# Substitutions in a minibinder against a Halomarina luciferase family protein

The target is a luciferase family protein from an unclassified Halomarina, or possibly one domain of it.

Target sequence: MSIDTNLDSSSRVEEVIGEVARWPGITVADHRYGGREFRLGEREVGHVHYTGTVDIAFPKLVHDALVDAGWTEAHHVVPHSTWTTFRVRSDADVQRALDLLRLSYLYNALSRADTPDAAAALDAVDLGAELDRIDPPTVVRKRFAALRDRVGY

Starting binder sequence: SLKELLEKYKKEELEYVEKNYPSLSKKDREILAEIFAYYSPPDEVSDEDQKEYNKLKDEYEEKSEKFASKI

In silico complex, binder last:
């Protein structure tokens, strides 16, 4: 982390924030107790603390699959919840954090495809290409396919 | 409805908390179960129910933070 700024944050956290902030439909707000929160309309996609902790809520099936596959961990305070906690400690962790946030973004966009912010997100996205790039566990890919079919996207 | 879903979650979380936090008082286990139940965002709800959940989550985040400082 550079000391030459008035923000007490690491460059890796700033990279995550800067990247997610560019995603269509995303708004960024201050997160309680030090960090940034990403929203797609009324739904929180996730948040990052300036300490490097990334918290993301997923539907339970997706949450369990990602935790079981070692992509992220159950939430450090509420481990039984649908929240996950991922710590950014290396340059490689930045990409994993972005991929996890991207999965949440895509899921929330699909699940609320009838809202303006989600529609804008989906217009900018090739879901098949995104899932091929991220290559999440098969259970997760199947859940996205089922949701896509149900909402007619 | 949102209220029915959250009450269902509360019952499920109490079973989990009773099993995994036996050293907490009964009162504290009930508080923790409520926090866990309201902490997980609902998956597919109307825009109106999502706004109501967001308001409730803000209230429960304060409660969660106070409770976490005790453990």
């Amino acid at each position: 982390m550079s000391i030459d700024t008035n923000l007490d944050s690491s460059s890796r956290v700033e990279e995550v924030i800067g990247e997610v902030a560019r995603w269509p439909g995303i708004t960024v707000a201050d997160h309680r107790y030090g960090g940034r929160e990403f929203r797609l309309g009324e739904r929180e996609v996730g948040h990052v603390h300036y300490t490097g902790t990334v918290d993301i809520a997923f539907p339970k099936l997706v949450h369990d699959a990602l935790v079981d596959a070692g992509w992220t961990e159950a939430h450090h305070v509420v481990p039984h919840s649908t929240w996950t906690t991922f710590r950014v400690r290396s340059d490689a962790d930045v990409q994993r954090a972005l991929d996890l946030l991207r999965l949440s973004y895509l899921y929330n966009a699909l699940s609320r495809a009838d809202t303006p912010d989600a529609a804008a997100a989906l217009d900018a996205v090739d879901l098949g290409a995104e899932l091929d790039r991220i290559d999440p566990p098969t259970v997760v890919r199947k859940r996205f396919a089922a949701l896509r079919d149900r909402v007619g996207y | 409805s949102l209220k029915e879903l959250l009450e269902k979650y509360k019952k499920e979380e109490l079973e989990y908390v009773e099993k995994n936090y036996p050293s907490l008082s009964k009162k504290d286990r009930e508080i923790l179960a409520e926090i866990f139940a309201y902490y997980s965002p609902p998956d597919e709800v109307s825009d109106e129910d999502q706004k109501e959940y967001n308001k409730l989550k803000d209230e429960y985040e304060e409660k969660s933070e106070k409770f976490a400082s005790k453990i």

Every structure and binding outcome here comes from prediction, not measurement.

## Ser64Ala

Ser64Ala, in the binder's third helix, leaves the modelled interaction about as strong as before. The serine has no consistent partner, and the alanine only grazes the target's Val77 and Val78, probably too lightly to matter. The starting binder remains the best design so far.

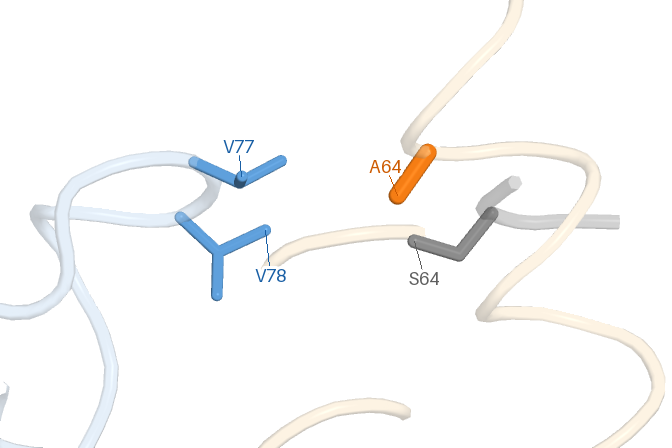
Ser64Ala beside Val77 and Val78, with the old side chain in gray, the new one in orange and target residues in blue. Each close-up shows one of several predicted models, with close polar atoms joined by dashes; a bond that most other predictions lack is treated as absent in the text.

## Glu61Lys

Reversing a charge on the same helix with Glu61Lys makes little difference to predicted binding. The glutamate brushes the target's Arg32, whereas the lysine rests against its Tyr33. The binder's Glu65 stops leaning on that ring, so one contact may simply replace another. Glu61 stays.

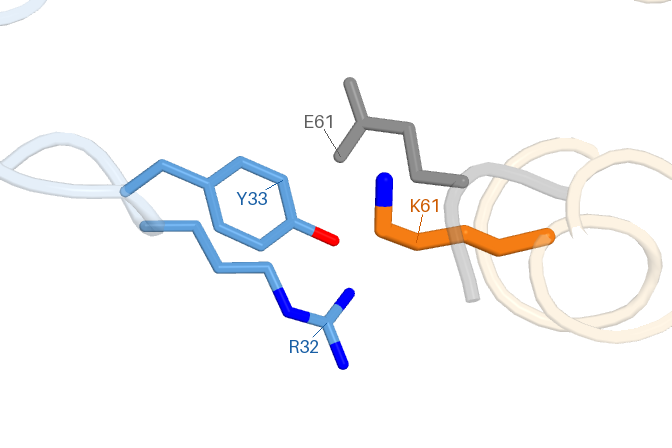
Glu61Lys with the target's Arg32 and Tyr33.

## Asp47Ser

Asp47Ser, at the start of the third helix, is expected to hurt. The aspartate forms a salt bridge with the target's Arg112, which a neutral serine cannot reproduce. Losing that charge pair is a plausible cause, though this variant cannot be placed reliably on the target. The aspartate is retained.

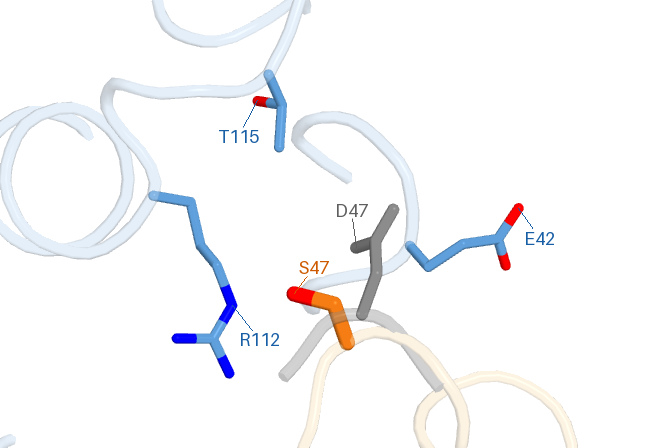
Asp47Ser with the target's Glu42, Arg112 and Thr115.

## Ser40Asp and Glu44Trp

With Ser40Asp and Glu44Trp together, the modelled interaction gets weaker. Ser40 ends the binder's second helix and hydrogen bonds to the target's Thr82. The binder's Glu44, in the following loop, forms salt bridges with the target's Arg143 and Arg150.

The variant's binding position is uncertain. A new charge beside Thr82 could be costly, as could a bulky neutral ring facing the arginines, but their effects cannot be separated. Neither substitution is kept.

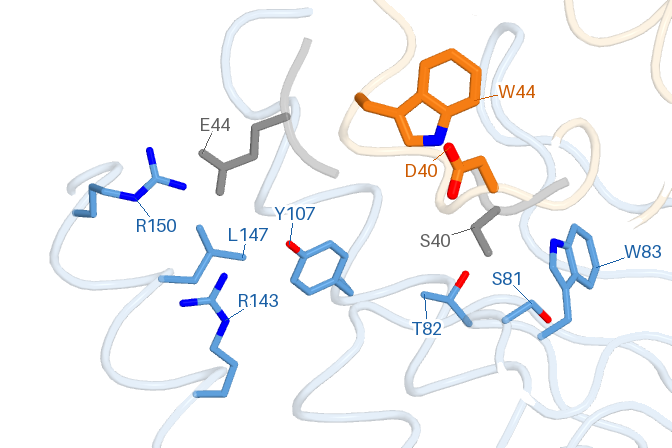
Ser40Asp and Glu44Trp amid target residues including Thr82, Arg143 and Arg150.

## Glu65Leu

Predicted binding holds steady with Glu65Leu, late in the third helix. The glutamate both hydrogen bonds to the target's Tyr33 and lies against it. Leucine keeps only the nonpolar contact, while the binder's Asp58 gains a backbone hydrogen bond with the target's Arg32. The bond to Tyr33 seems dispensable or compensated for, and the substitution is not adopted.

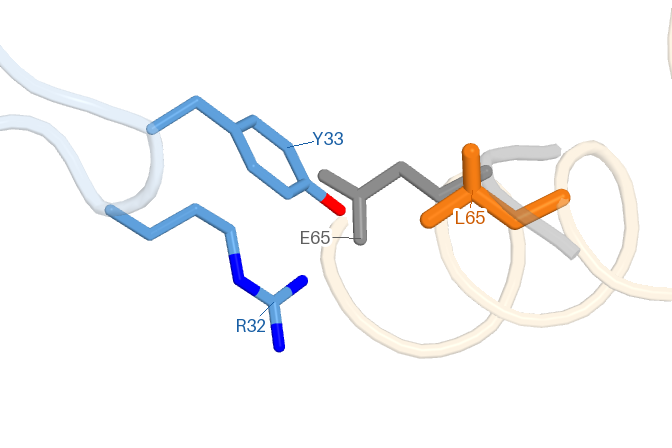
Glu65Leu near the target's Arg32 and Tyr33.

## Pro41His and Gln50Asp

Pairing Pro41His with Gln50Asp weakens the modelled interaction. In the binder's loop, Pro41 nestles against the target's Ala57 and Trp83. Gln50, on the third helix, lies along the target's Glu42 and Arg43 and hydrogen bonds to the arginine.

Histidine would give up proline's rigidity, and aspartate would bring a negative charge near Glu42. Either could matter, but there is no dependable model of the new contacts. Both substitutions are dropped.

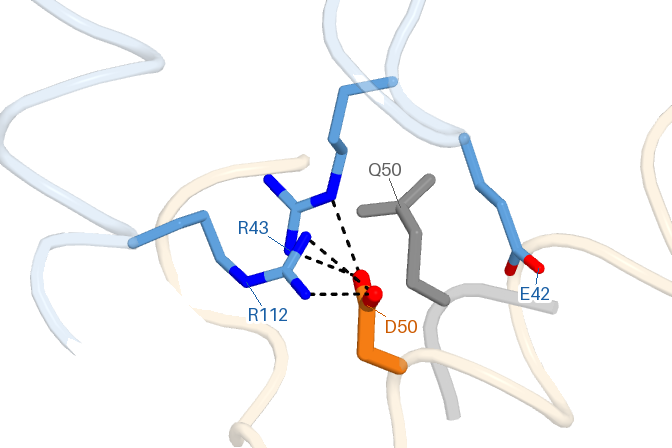
Gln50Asp with the target's Glu42, Arg43 and Arg112.

## Asp58Glu

Asp58Glu, which lengthens a third-helix side chain by one carbon, is expected to help. Both acids only skim the target's Arg32, so the direct contact does not explain the gain. Elsewhere, the binder's Glu61 settles against Arg32, and its Phe36 takes over from Glu13 in pressing on the target's His80. These adjustments may contribute. This variant becomes the best design so far.

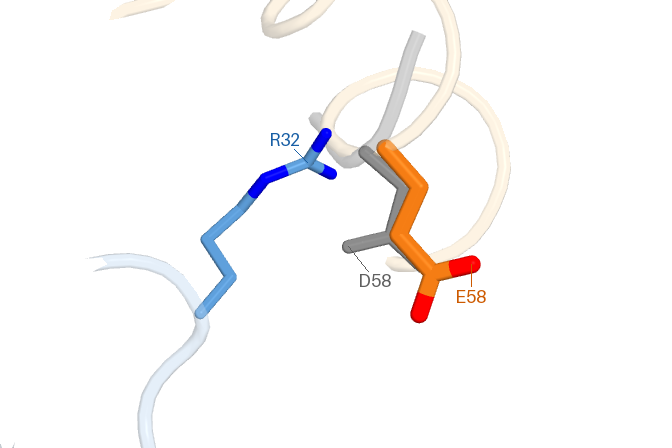
Asp58Glu beside the target's Arg32.

## Glu13Gln and Glu61Lys

When Glu13Gln in the first helix joins Glu61Lys, the modelled interaction gets weaker. Gln13 preserves the glutamate's hydrogen bond to the target's His80 and adds further contact, including a bond to its backbone. Lys61, however, gives up the salt bridge that Glu61 now makes with the target's Arg32, and merely brushes His31, Arg32 and Tyr33.

That bridge was absent when Glu61Lys was tolerated earlier, which could explain the difference, although Gln13 may share the blame. The pair is set aside.

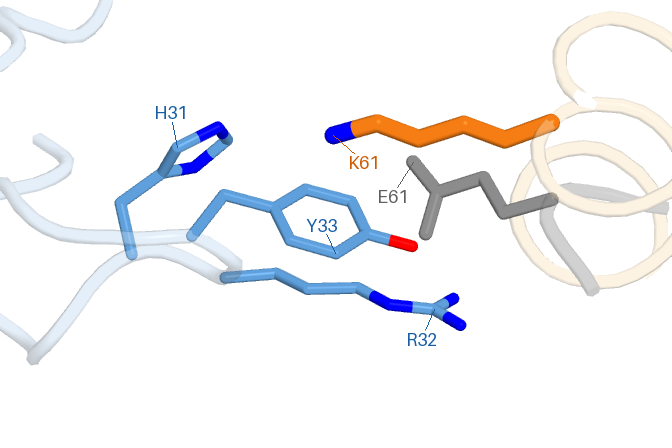
Glu61Lys with the target's His31, Arg32 and Tyr33.

## Pro42Asn and Ser64Ala

Combining Pro42Asn with Ser64Ala makes the modelled interaction stronger. In the binder's loop, Pro42 has a backbone hydrogen bond with the target's Arg43. Asn42 instead fits against the target's Phe58, Pro59 and Thr82, while Ala64 again lightly meets Val77 and Val78.

The whole binder shifts. Its Phe36 reaches the target's Pro79, and its Tyr39 trades hydrogen bonds with the target's His75 and Trp83 for backbone bonding with Thr82. Removing proline may free the loop to seat differently. Ser64Ala did little alone, which points toward Asn42, but that was in another background and Asn42 is not tested separately. Both substitutions are carried forward.

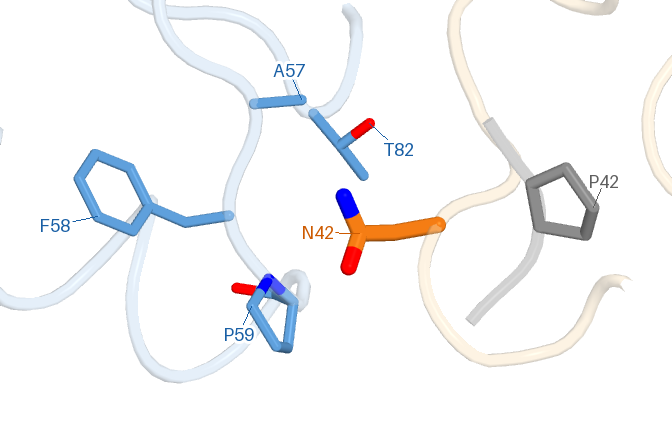
Pro42Asn with the target's Ala57, Phe58, Pro59 and Thr82.

## Tyr16Leu and Asn54Glu

Tyr16Leu and Asn54Glu together are expected to hurt badly. Tyr16, on the first helix, leans on the target's His80, and Asn54, on the third, hydrogen bonds to the backbone of the target's Glu42.

The prediction gives no trustworthy arrangement for this variant. Leucine removes an aromatic ring, and glutamate cannot donate a hydrogen bond as asparagine does, so either could be responsible. Both are discarded.

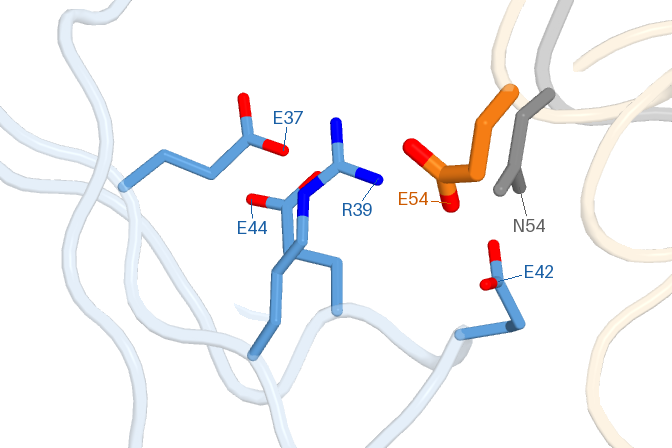
Asn54Glu among the target's Glu37, Arg39, Glu42 and Glu44.

## Tyr16Thr

On its own, Tyr16Thr makes the modelled interaction much weaker. Threonine still reaches the target's His80, and the binder's Asn20 and Tyr21 move in too. Yet the binder loses Glu13's hydrogen bond to His80, Phe36's contact with Pro79 and Tyr39's backbone-to-backbone bond with Thr82. The large tyrosine ring may hold this target loop in a way that a small side chain cannot. Tyr16 stays.

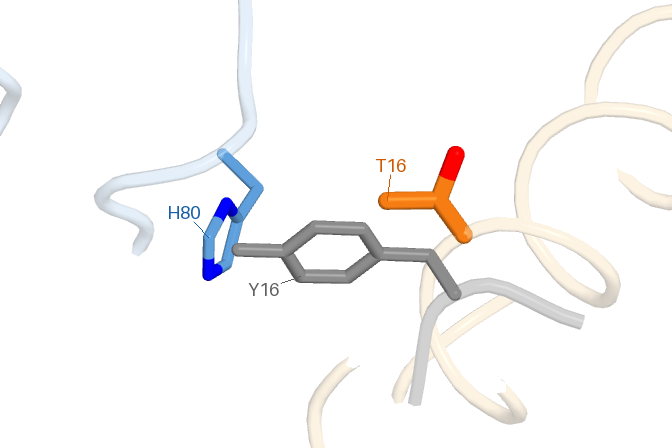
Tyr16Thr beside the target's His80.

## Phe36Ser and Glu65Asp

With Phe36Ser and Glu65Asp, predicted binding falls sharply. Phe36, on the second helix, covers the target's Val78, Pro79 and His80, while serine reaches only His80, albeit with a hydrogen bond. Binder position 65 exchanges a faint contact with the target's Val77 for one with Tyr33.

The binder's Asn42 also comes away from the target's Phe58 and Pro59. Lost hydrophobic surface at position 36 looks the likelier cause, though the pairing leaves that unproven. Neither substitution survives.

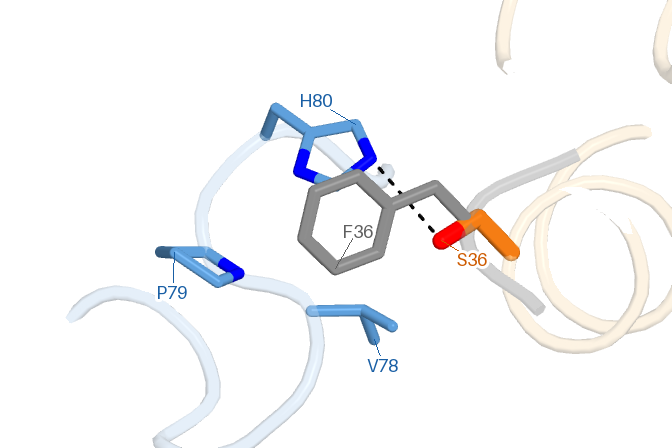
Phe36Ser with the target's Val78, Pro79 and His80.

## Glu58Asp

Glu58Asp restores the starting residue, and the modelled interaction gets stronger. Aspartate keeps the salt bridge that glutamate now forms with the target's Arg32, without lying against it. Nearby, the binder's Asn54 gains a hydrogen bond to the target's Glu42, and its Lys57 leaves the target's Trp83 to pair with Glu37 and Glu44.

The opposite substitution was favored before the binder shifted, so the preferred length seems to depend on how the helix sits. This variant is now the best design so far.

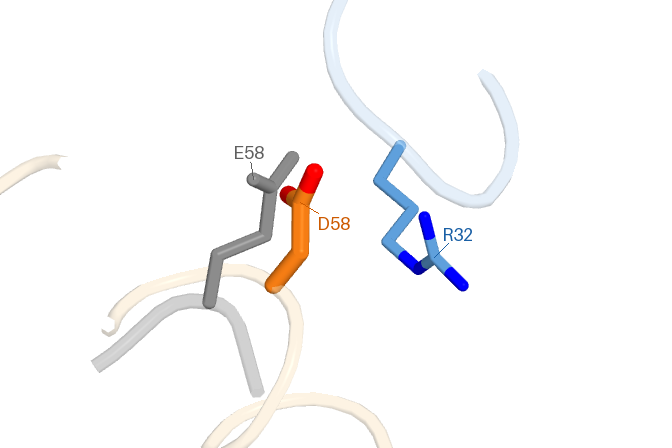
Glu58Asp beside the target's Arg32.

## Tyr39Phe

Removing a hydroxyl from the second helix with Tyr39Phe is expected neither to help nor to hurt. Phenylalanine keeps the tyrosine's contacts with the target's Val78 and Trp83, along with the backbone bonding to Thr82. The ring and main chain appear to do the work here. The design keeps Tyr39.

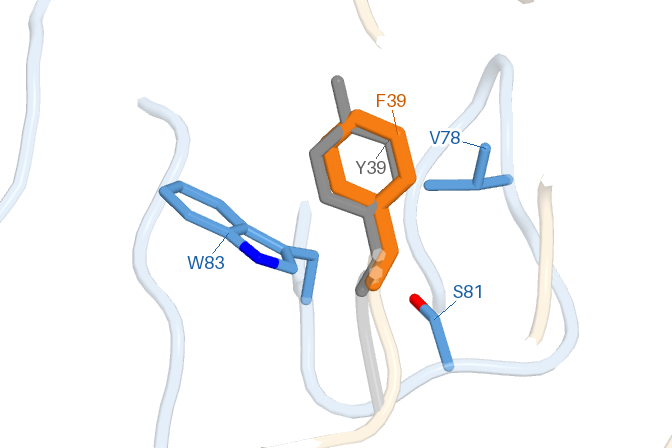
Tyr39Phe with the target's Val78, Ser81 and Trp83.

## Ser46Gly

Ser46Gly, in the loop before the third helix, weakens predicted binding. Serine only grazes the target's Arg43, and glycine has no lasting contact. Beyond the loop, the binder's Asp47, Asn54 and Lys57 lose polar links to the target's Arg43, Glu42 and Glu37, respectively. Glycine's flexibility may loosen the helix that follows it, and the serine remains.

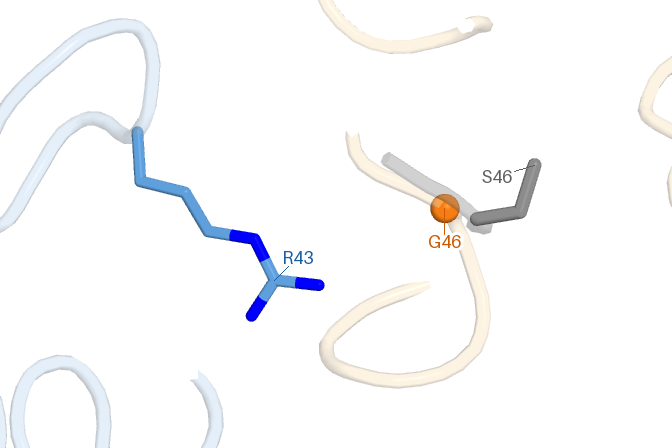
Ser46Gly near the target's Arg43.

## Ala64Trp

Ala64Trp leaves the modelled interaction far weaker. Tryptophan makes fuller contact with the target's Val77 than alanine does, but the binder's Phe36 loses the target's Pro79, and Tyr39's backbone bonding moves from the target's Thr82 to Trp83. Since serine and alanine are both tolerated, the bulky ring probably pushes the binder out of its seat. Ala64 is retained.

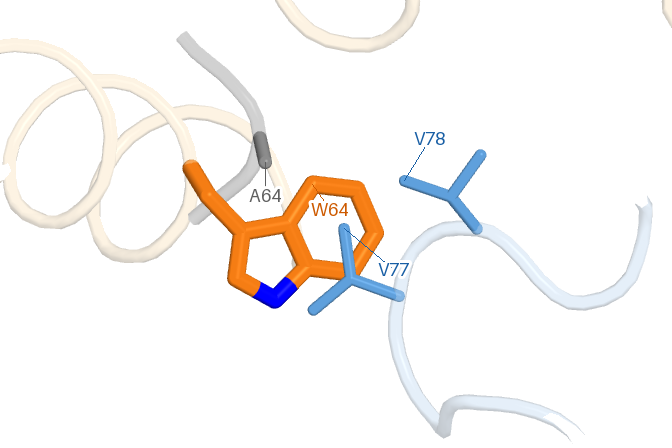
Ala64Trp with the target's Val77 and Val78.

## Tyr16Gln

Tyr16Gln is expected to hurt a great deal. Unlike tyrosine, glutamine keeps no stable hold on the target's His80, and the binder's Glu13 loses its grip on that histidine as well. Together with the threonine result, this suggests that the site needs a broad, rigid ring. The substitution is rejected.

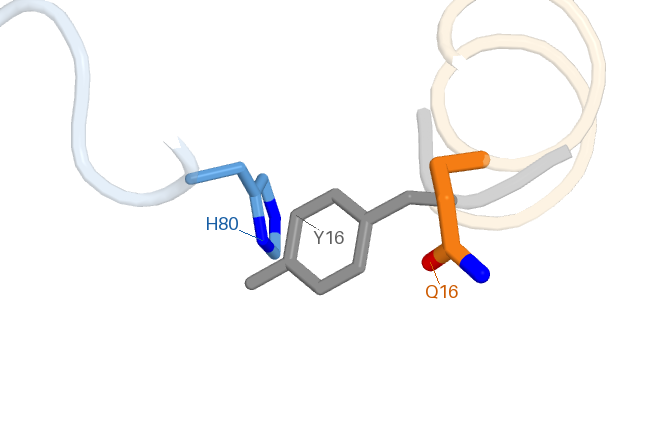
Tyr16Gln beside the target's His80.

## Arg29Gln

The modelled interaction is essentially unchanged by Arg29Gln, in the second helix. Neither side chain makes a persistent contact with the target, which fits the lack of effect. Arg29 stays.

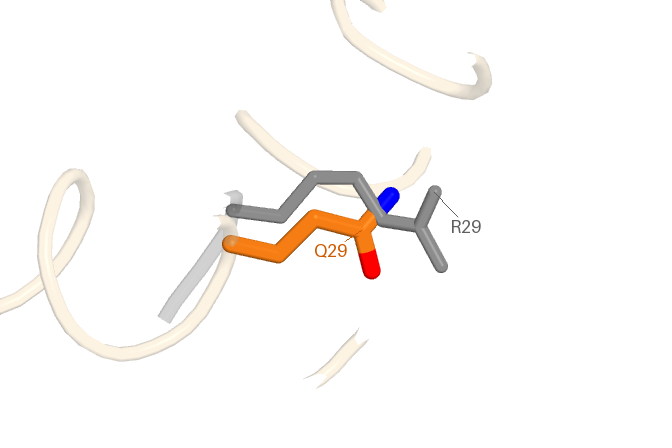
Arg29Gln, with no target residue near enough to draw.

## The design with Pro42Asn and Ser64Ala

The best design overall has this sequence: SLKELLEKYKKEELEYVEKNYPSLSKKDREILAEIFAYYSPNDEVSDEDQKEYNKLKDEYEEKAEKFASKI

It differs from the start only by Pro42Asn and Ser64Ala, because position 58 has returned to aspartate. Its predicted interaction is far stronger than the starting binder's, and its interface is modelled with confidence.

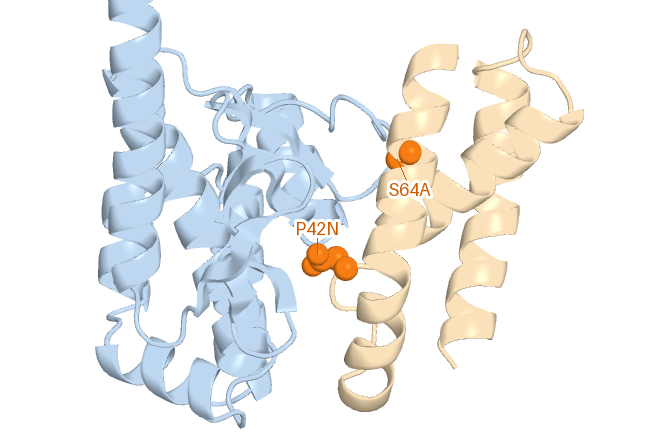
The whole complex, with the target in pale blue, the binder in pale orange and the side chains from Pro42Asn and Ser64Ala as orange spheres.

## What this target wants from a binder

The predictions favor aromatic side chains around the target's stretch from Val78 to Trp83. The binder's Tyr16 meets His80, supported by Glu13, and its Phe36 spans Val78 to His80. Either tyrosine or phenylalanine serves at position 39. In the binder's loop, Asn42 against the target's Phe58 and Pro59 is preferred to proline, at least alongside Ala64.

Along the third helix, the models favor complementary polar groups: Asp47 for the target's Arg43 and Arg112, the amides Gln50 and Asn54 near its Glu42, and Lys57 for its Glu37 and Glu44. An acid at position 58 suits the target's Arg32, with aspartate preferred in the final arrangement.

The predictions argue against removing the rings at binder positions 16 and 36, neutralizing position 47, placing glycine at 46 or crowding position 64 with a large side chain.